# Designing an antibody Fv against Alba

The target is the archaeal DNA/RNA-binding protein Alba.

Target sequence: MSEASEAVVLIGRKPTMNYVLATTMPLSEGKTVVLKARGRAISKAVDVAQVVTRRFVQDAEIQSVSIGTEEGRVGQDGRPRSVSTIEIRIAPKKSSAKKK

Starting Fv, with VH and VL each numbered sequentially: VH: QVQLVQSGAEVKKPGASVKVSCKASGYTFTIYYMHWVRQAPGQGLEWMGRILPLIGLVKYAPRLQDRVTMTRDTSTSTVYMELSSLRSEDTAVYYCARAADFYDPSDYSIAYWGQGTTVTVSS VL: DVVMTQSPLSLPVTLGQPASISCKSSQSIPEFLGYTLLNWFQQRPGQSPRRLIYKASDRSSGVPDRFSGSGSGTDFTLKISRVEAEDVGVYYCMQDLHFPFTFGQGTRLEIK

The predicted pose of the binder on its target:
Amino acid sequence: MSEASEAVVLIGRKPTMNYVLATTMPLSEGKTVVLKARGRAISKAVDVAQVVTRRFVQDAEIQSVSIGTEEGRVGQDGRPRSVSTIEIRIAPKKSSAKKK
Amino acid sequence: QVQLVQSGAEVKKPGASVKVSCKASGYTFTIYYMHWVRQAPGQGLEWMGRILPLIGLVKYAPRLQDRVTMTRDTSTSTVYMELSSLRSEDTAVYYCARAADFYDPSDYSIAYWGQGTTVTVSS
Amino acid sequence: DVVMTQSPLSLPVTLGQPASISCKSSQSIPEFLGYTLLNWFQQRPGQSPRRLIYKASDRSSGVPDRFSGSGSGTDFTLKISRVEAEDVGVYYCMQDLHFPFTFGQGTRLEIK
Repeated sequence: MSEASEAVVLIGRKPTMNYVLATTMPLSEGKTVVLKARGRAISKAVDVAQVVTRRFVQDAEIQSVSIGTEEGRVGQDGRPRSVSTIEIRIAPKKSSAKKK
Repeated sequence: QVQLVQSGAEVKKPGASVKVSCKASGYTFTIYYMHWVRQAPGQGLEWMGRILPLIGLVKYAPRLQDRVTMTRDTSTSTVYMELSSLRSEDTAVYYCARAADFYDPSDYSIAYWGQGTTVTVSS
Repeated sequence: DVVMTQSPLSLPVTLGQPASISCKSSQSIPEFLGYTLLNWFQQRPGQSPRRLIYKASDRSSGVPDRFSGSGSGTDFTLKISRVEAEDVGVYYCMQDLHFPFTFGQGTRLEIK
């Protein structure tokens, strides 16, 4: 297993560019970043990934995208509710590994 | 209000280096990309690269990457562009320019420009 | 590198008449998240450039509505509906989607 650390960015209600910046910082350190989002935040997570890899950190790439379902727990009216989830893994491109 | 104030004109000999400064005020310096663009006399605009001051993240135009270095000093809100191994074709006006809006991903292209710094390379 | 080719390079115009400047890219500039990363700048004599248009068609704040931009893919146009004396200068298109970012060679607008 690689010793490279991962950073997690939880996508919520803040502006897209706040998450872009939060993703950019660990990428510049050579870390892999995992964007995590649920429900309505999923579209924003995809936007963040695209802005990061296409406009902010062109030396980074999307490695994988995983989708899933999560059971809702809090504030339920006696019924479990499910919500869609996404995880987007972004890492520096291997061809740029020599740059510091 | 956004202001970008650049250092004064420079005269250099071939083979020397030049370091141009761009002092920013009126906004949160660290979170906006600062670009450098140059313009040779009577010529068009050439994008040289950019720096994100928060973390010093740079990206340089491939034609210049072996000779250009961009740095910043967050304590003075100043970005620097250094070009080494100067040649006569490096004679130009050098501009710093800021991205438009941090919070709008559709509007973060170059929008605010410094006054320009003339660099003349002659023997 | 994406080459941005402007035409005409020199544009003499009679005051009050329309002007049109073409910008063509050597590669497509597809939409990114629903917007086109194509910009237009004006540089008046002796001044720094100023942005007129971004997203191919959106006017920057303070830019008169006689300026309009259009286009997609590889073909873009800046139009001035009625040229005024203050419009004299050089106009540049610029793409900032493909690295490295590139400008057109410029179109010099003059009053004849």

Every structure and binding effect described here is computed, and none is measured.

## VH Y33→L

What happens when leucine takes the place of a CDR-H1 tyrosine? The variant comes out ahead in the prediction and becomes the current lead. The tyrosine's hydrogen bond to the backbone of Alba F56 disappears, but leucine still rests against that residue. VH L52 now reaches Alba L21 and VH P105 reaches Alba T16, while VL L37 leaves Alba R55. Nonpolar fit seems to matter more here than the hydrogen bond.

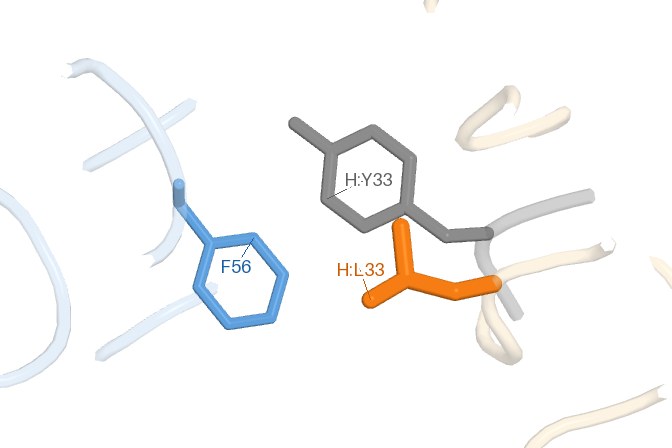
VH Y33→L beside Alba F56, with the old side chain gray, the new one orange and the target blue. Here and below, any dashes link polar atoms that lie close in one sampled model; a bond that most other predictions lack is treated as absent in the text.

## VH I31→S/R50→Q

How do serine in CDR-H1 and glutamine in CDR-H2 fare together? They are predicted to be severely damaging. Serine gives up the isoleucine's contact with Alba L21. Glutamine preserves a hydrogen bond to the Alba R55 backbone, though without arginine's charge and reach. Packing also shifts elsewhere, with VH L54 moving from Alba M25 to L21, and either replacement could be responsible.

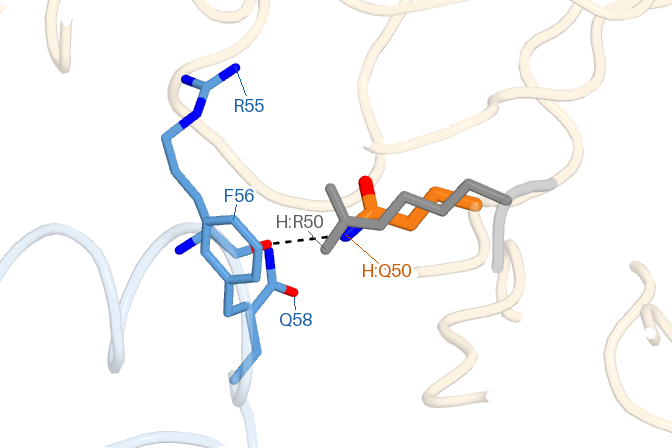
VH R50→Q with Alba R55, F56 and Q58.

## VH I55→V/Y108→L/A111→G and VL L97→Y

What if three VH side chains shrink while CDR-L3 gains a ring? The result is a better predicted binder, and all four replacements enter the current lead. Where VL L97 only grazed Alba R55, tyrosine lies against Alba R54 and hydrogen-bonds to it through both backbone and side chain.

In CDR-H3, VH L108 keeps Alba M17 and F56 and adds R55, while VH position 111 makes no lasting contact before or after. VH V55 keeps Alba M25 and adds S28. Some packing on Alba L21 and P15 is lost. The grip on Alba R54 is a plausible contributor, though this variant alone cannot assign credit.

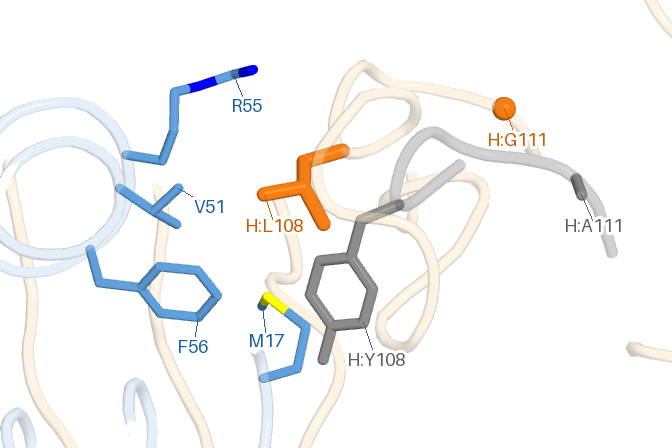
VH Y108→L/A111→G with Alba M17, V51, R55 and F56.

## VH R50→K/L54→V/F102→L and VL L37→F

What comes of four replacements that each keep their charge or nonpolar character? The variant falls far behind in the prediction. In the current lead, VH R50 hydrogen-bonds to Alba Q58 and the F56 backbone, VH L54 and F102 together cover Alba M17, L21, M25 and F56, and VL L37 meets Alba R55. The variant cannot be placed reliably on Alba, so there are no new contacts to explain the loss.

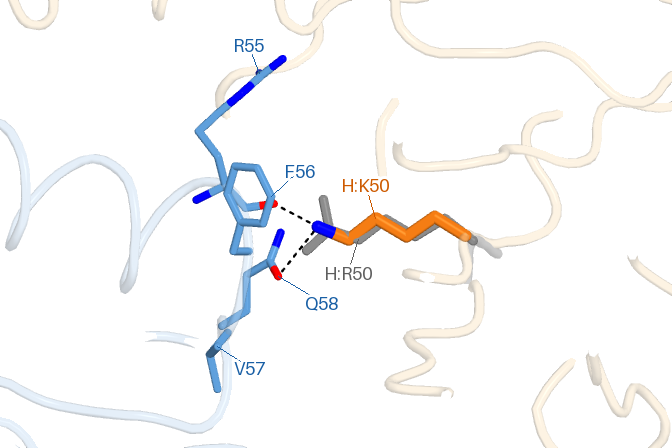
VH R50→K with Alba R55, F56, V57 and Q58.

## VL Y97→F

Does the hydroxyl of this CDR-L3 tyrosine matter? Its removal is predicted to be tolerated, with essentially no change, and the current lead keeps tyrosine. Phenylalanine loses the side-chain hydrogen bond to Alba R54 but retains the packing and the backbone bond, suggesting that the hydroxyl adds little.

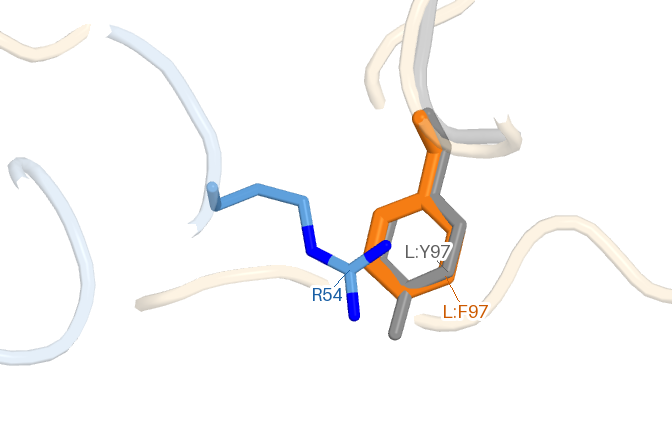
VL Y97→F beside Alba R54.

## VH G56→D/K59→I/S109→N and VL F99→A

What follows when CDR-H2 becomes more negative and both CDR3 loops change? This variant is inferior by the score. VH I59 touches Alba Q58 but cannot form the lysine's salt bridge with Alba D59, and VH R50 loses its bond to the Alba F56 backbone. The other three positions have only marginal contacts to begin with. The missing polar links may explain the decline, although no replacement is isolated.

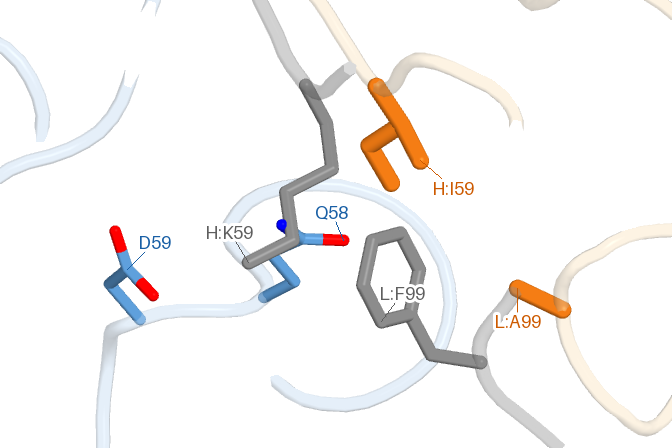
VH K59→I and VL F99→A with Alba Q58 and D59.

## VH G56→H/F102→W and VL F32→D/F101→S

Suppose three phenylalanines are exchanged and a glycine becomes histidine: which way does the prediction move? It moves sharply against the variant. VL F32, in CDR-L1, lies across Q50, V51, R54 and R55 on an Alba helix. Aspartate trades that packing for salt bridges to the arginines, which may not repay the lost surface and the cost of shedding water.

VH W102 also exchanges Alba F56 for N18, so the blame may be shared. VH position 56 and VL position 101 remain peripheral.

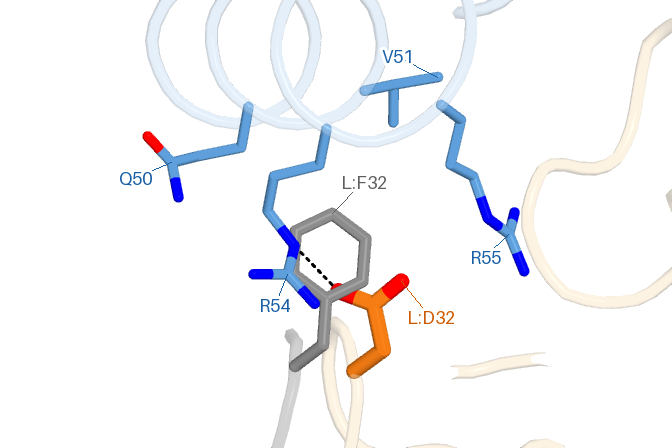
VL F32→D with Alba Q50, V51, R54 and R55.

## VL F32→R/F99→L

And what of arginine at that CDR-L1 position, paired with leucine in CDR-L3? The pair makes a much poorer predicted binder. VL R32 loses the ring's packing and puts a positive charge near Alba R54, which also loses its bond to the VL Y97 backbone. VL L99 gains contact with Alba Q58. Repulsion probably contributes, but variants with either charge at VL position 32 fare badly, pointing to the missing ring as a common cause.

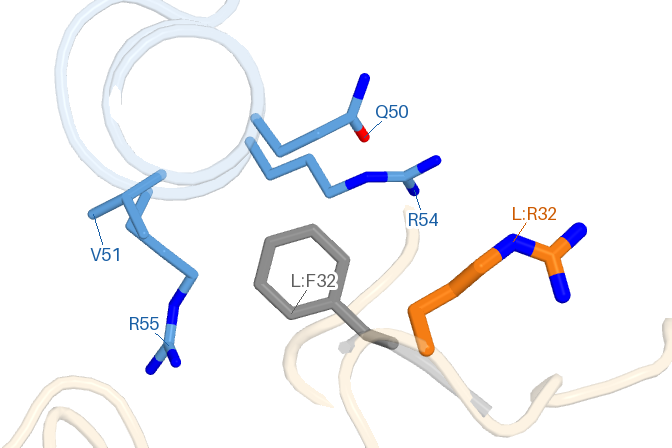
VL F32→R with Alba Q50, V51, R54 and R55.

## VH L52→V/L57→H and VL L33→K/D96→E

How does the Fv respond to replacing three leucines and lengthening an aspartate? It comes out far behind in the prediction. VH H57 gains a hydrogen bond to Alba D59 and VL K33 a salt bridge with Alba D47, while VH V52 and VL E96 keep their predecessors' partners. However, VH K59 loses its salt bridge with Alba D59, and VH L108 lifts off Alba M17 and F56. The new polar contacts apparently fail to offset these disturbances.

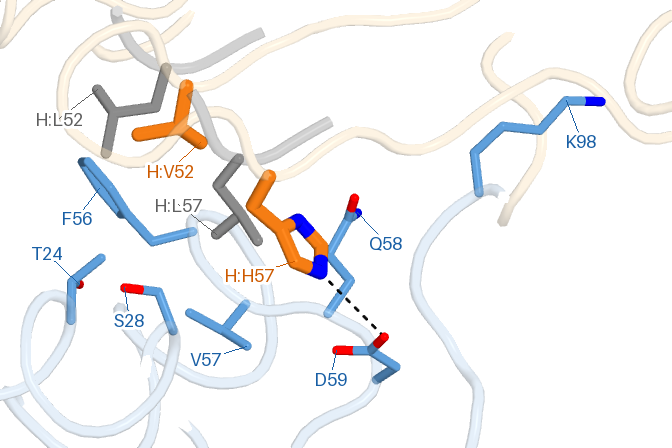
VH L52→V/L57→H with Alba residues including F56, V57 and D59.

## VH V55→I/P105→I

What does isoleucine do at these CDR-H2 and CDR-H3 positions? The variant is about level by the score, and the current lead stands. VH I105 extends beyond the proline's contact with Alba M17 to T16, D47 and V51. Meanwhile VH I55 loses Alba S28, and VH L54, L57 and L108 release Alba M25, V57 and F56, respectively. Gains and losses may simply cancel.

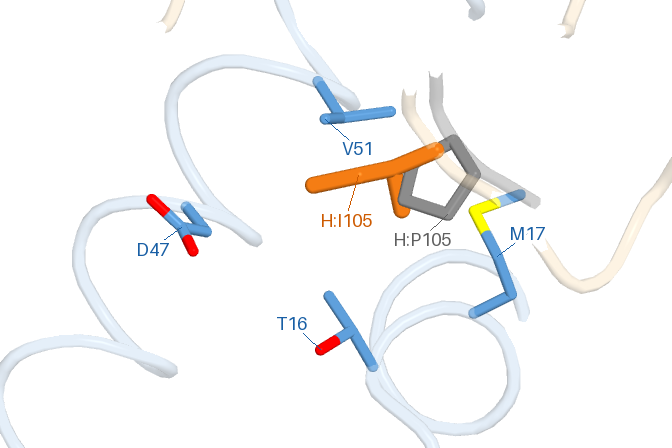
VH P105→I with Alba T16, M17, D47 and V51.

## VL Y97→L

What if this CDR-L3 position alone returns to its starting leucine? The reversal is predicted to be damaging. Leucine scarcely reaches Alba R54, and the tyrosine's packing and hydrogen bonds vanish. Since phenylalanine is tolerated, the useful feature appears to be the aromatic ring, which can lie against arginine and may position the backbone for bonding.

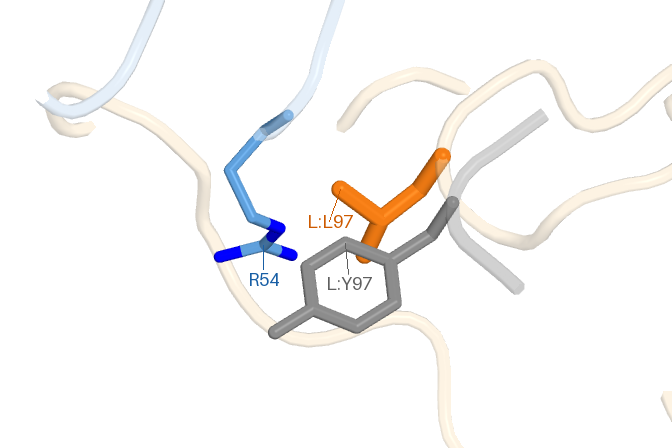
VL Y97→L beside Alba R54.

## VH G56→E/F102→Y and VL L33→G/D96→N

Where do these replacements in four separate loops leave the design? It is markedly inferior by the score. Neutral VL N96 makes a backbone hydrogen bond to Alba R55 but forfeits the aspartate's salt bridge. VH Y102 keeps Alba M17 and L21 but loses F56, VL G33 loses Alba Q50, and VH E56 finds no stable partner. Looser engagement of Alba R55 and F56 is a reasonable, unproven explanation.

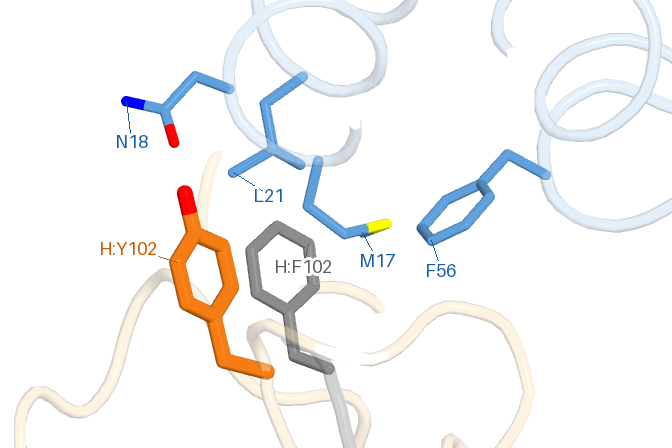
VH F102→Y with Alba M17, N18, L21 and F56.

## VH S109→Q

Does a longer polar side chain at this CDR-H3 position make a difference? It gives a poorer predicted binder. Serine and glutamine both merely brush Alba R55. Elsewhere, VH I31 gains Alba L21 and VL L33 loses Alba Q50. These contacts do not clearly explain the result.

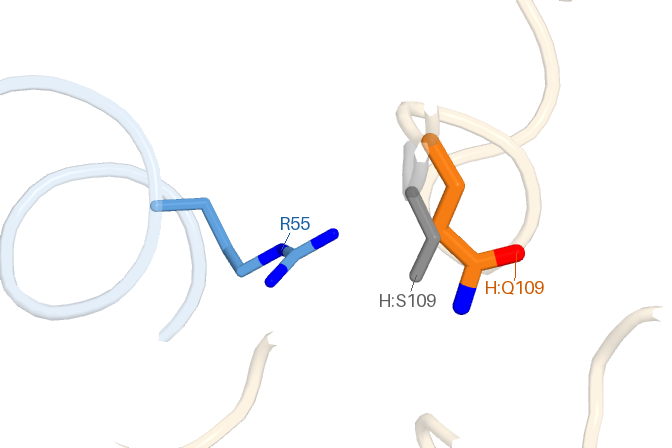
VH S109→Q beside Alba R55.

## VH R50→Y/L52→H/L54→F/L108→W

What happens with four new aromatic rings across CDR-H2 and CDR-H3? The combination is predicted to be heavily damaging. VH Y50 bonds to the Alba R55 backbone in place of the arginine's links to Alba F56 and Q58. VH H52 adds a bond to the Alba F56 backbone, and VH F54 keeps the leucine's partners. Yet both VH W108 and VH L33 lose their packing on Alba F56, suggesting that the added bulk spoils the fit around it.

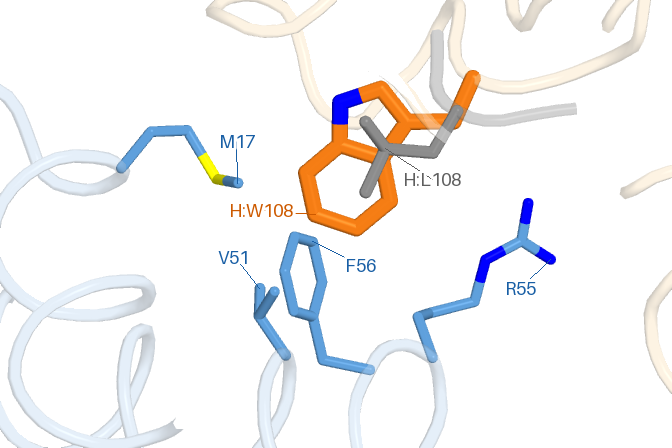
VH L108→W with Alba M17, V51, R55 and F56.

## VH A99→P/S106→V

What do proline and valine bring to CDR-H3? Together they are predicted to be advantageous, and both join the current lead. VH V106 makes a backbone hydrogen bond to Alba R55 where serine had no lasting contact, while VH position 99 stays off the target.

VH I31, Y103 and P105 gain Alba L21, P15 and T16, respectively, although contacts with Alba S28 and Q50 and the VH K59 salt bridge are lost. Proline and valine both restrict backbone motion and may settle the loop into a suitable shape, but their effects cannot be separated.

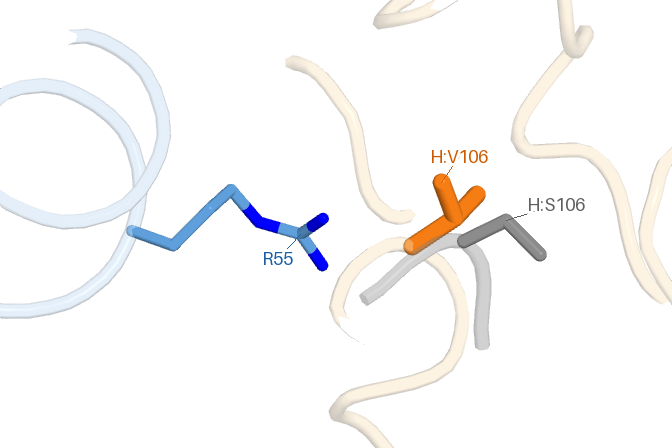
VH S106→V beside Alba R55.

## The resulting design

The overall best design carries VH Y33→L/I55→V/A99→P/S106→V/Y108→L/A111→G and VL L97→Y. It is a far better predicted binder than the starting Fv, with a confidently modelled interface.

Final sequence: VH: QVQLVQSGAEVKKPGASVKVSCKASGYTFTIYLMHWVRQAPGQGLEWMGRILPLVGLVKYAPRLQDRVTMTRDTSTSTVYMELSSLRSEDTAVYYCARPADFYDPVDLSIGYWGQGTTVTVSS VL: DVVMTQSPLSLPVTLGQPASISCKSSQSIPEFLGYTLLNWFQQRPGQSPRRLIYKASDRSSGVPDRFSGSGSGTDFTLKISRVEAEDVGVYYCMQDYHFPFTFGQGTRLEIK

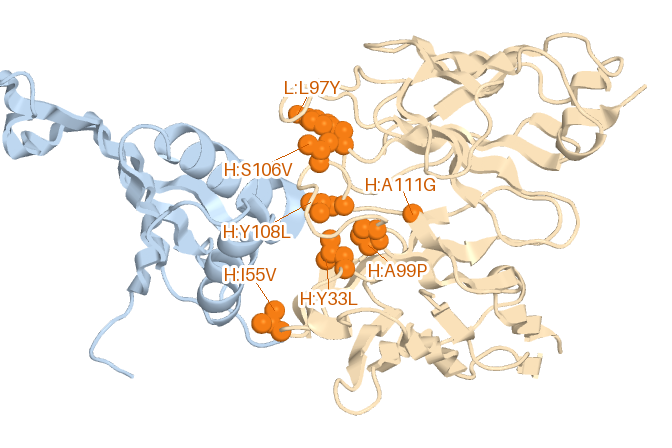
The whole final complex, with Alba pale blue, the Fv pale orange and the side chains that differ from the start as orange spheres.

## What does Alba want from a binder?

The predictions favor nonpolar cover for the helical patch of Alba M17, L21, M25 and F56. VH I31, L33, L52, L54, V55, F102, P105 and L108 supply it, and leucine is preferred to tyrosine at VH position 33. The CDR-H3 loop is also favored with VH P99 and V106 together.

Around Alba R54 and R55, the predictions favor aromatic rings at VL positions 32 and 97, with VL D96 providing a salt bridge. At the neighboring edge, VH R50 hydrogen-bonds to Alba Q58 and the backbone of Alba R55 and F56. The ring at VL position 97 is supported by single replacements, whereas the other preferences in this region are inferred from combined ones.

The predictions disfavor variants that put a charge at VL position 32, replace VH R50 or F102, alter VL D96, enlarge VH S109 or crowd Alba F56 with several new rings. Added salt bridges and hydrogen bonds are no assurance of better predicted binding when nonpolar packing is lost along the way.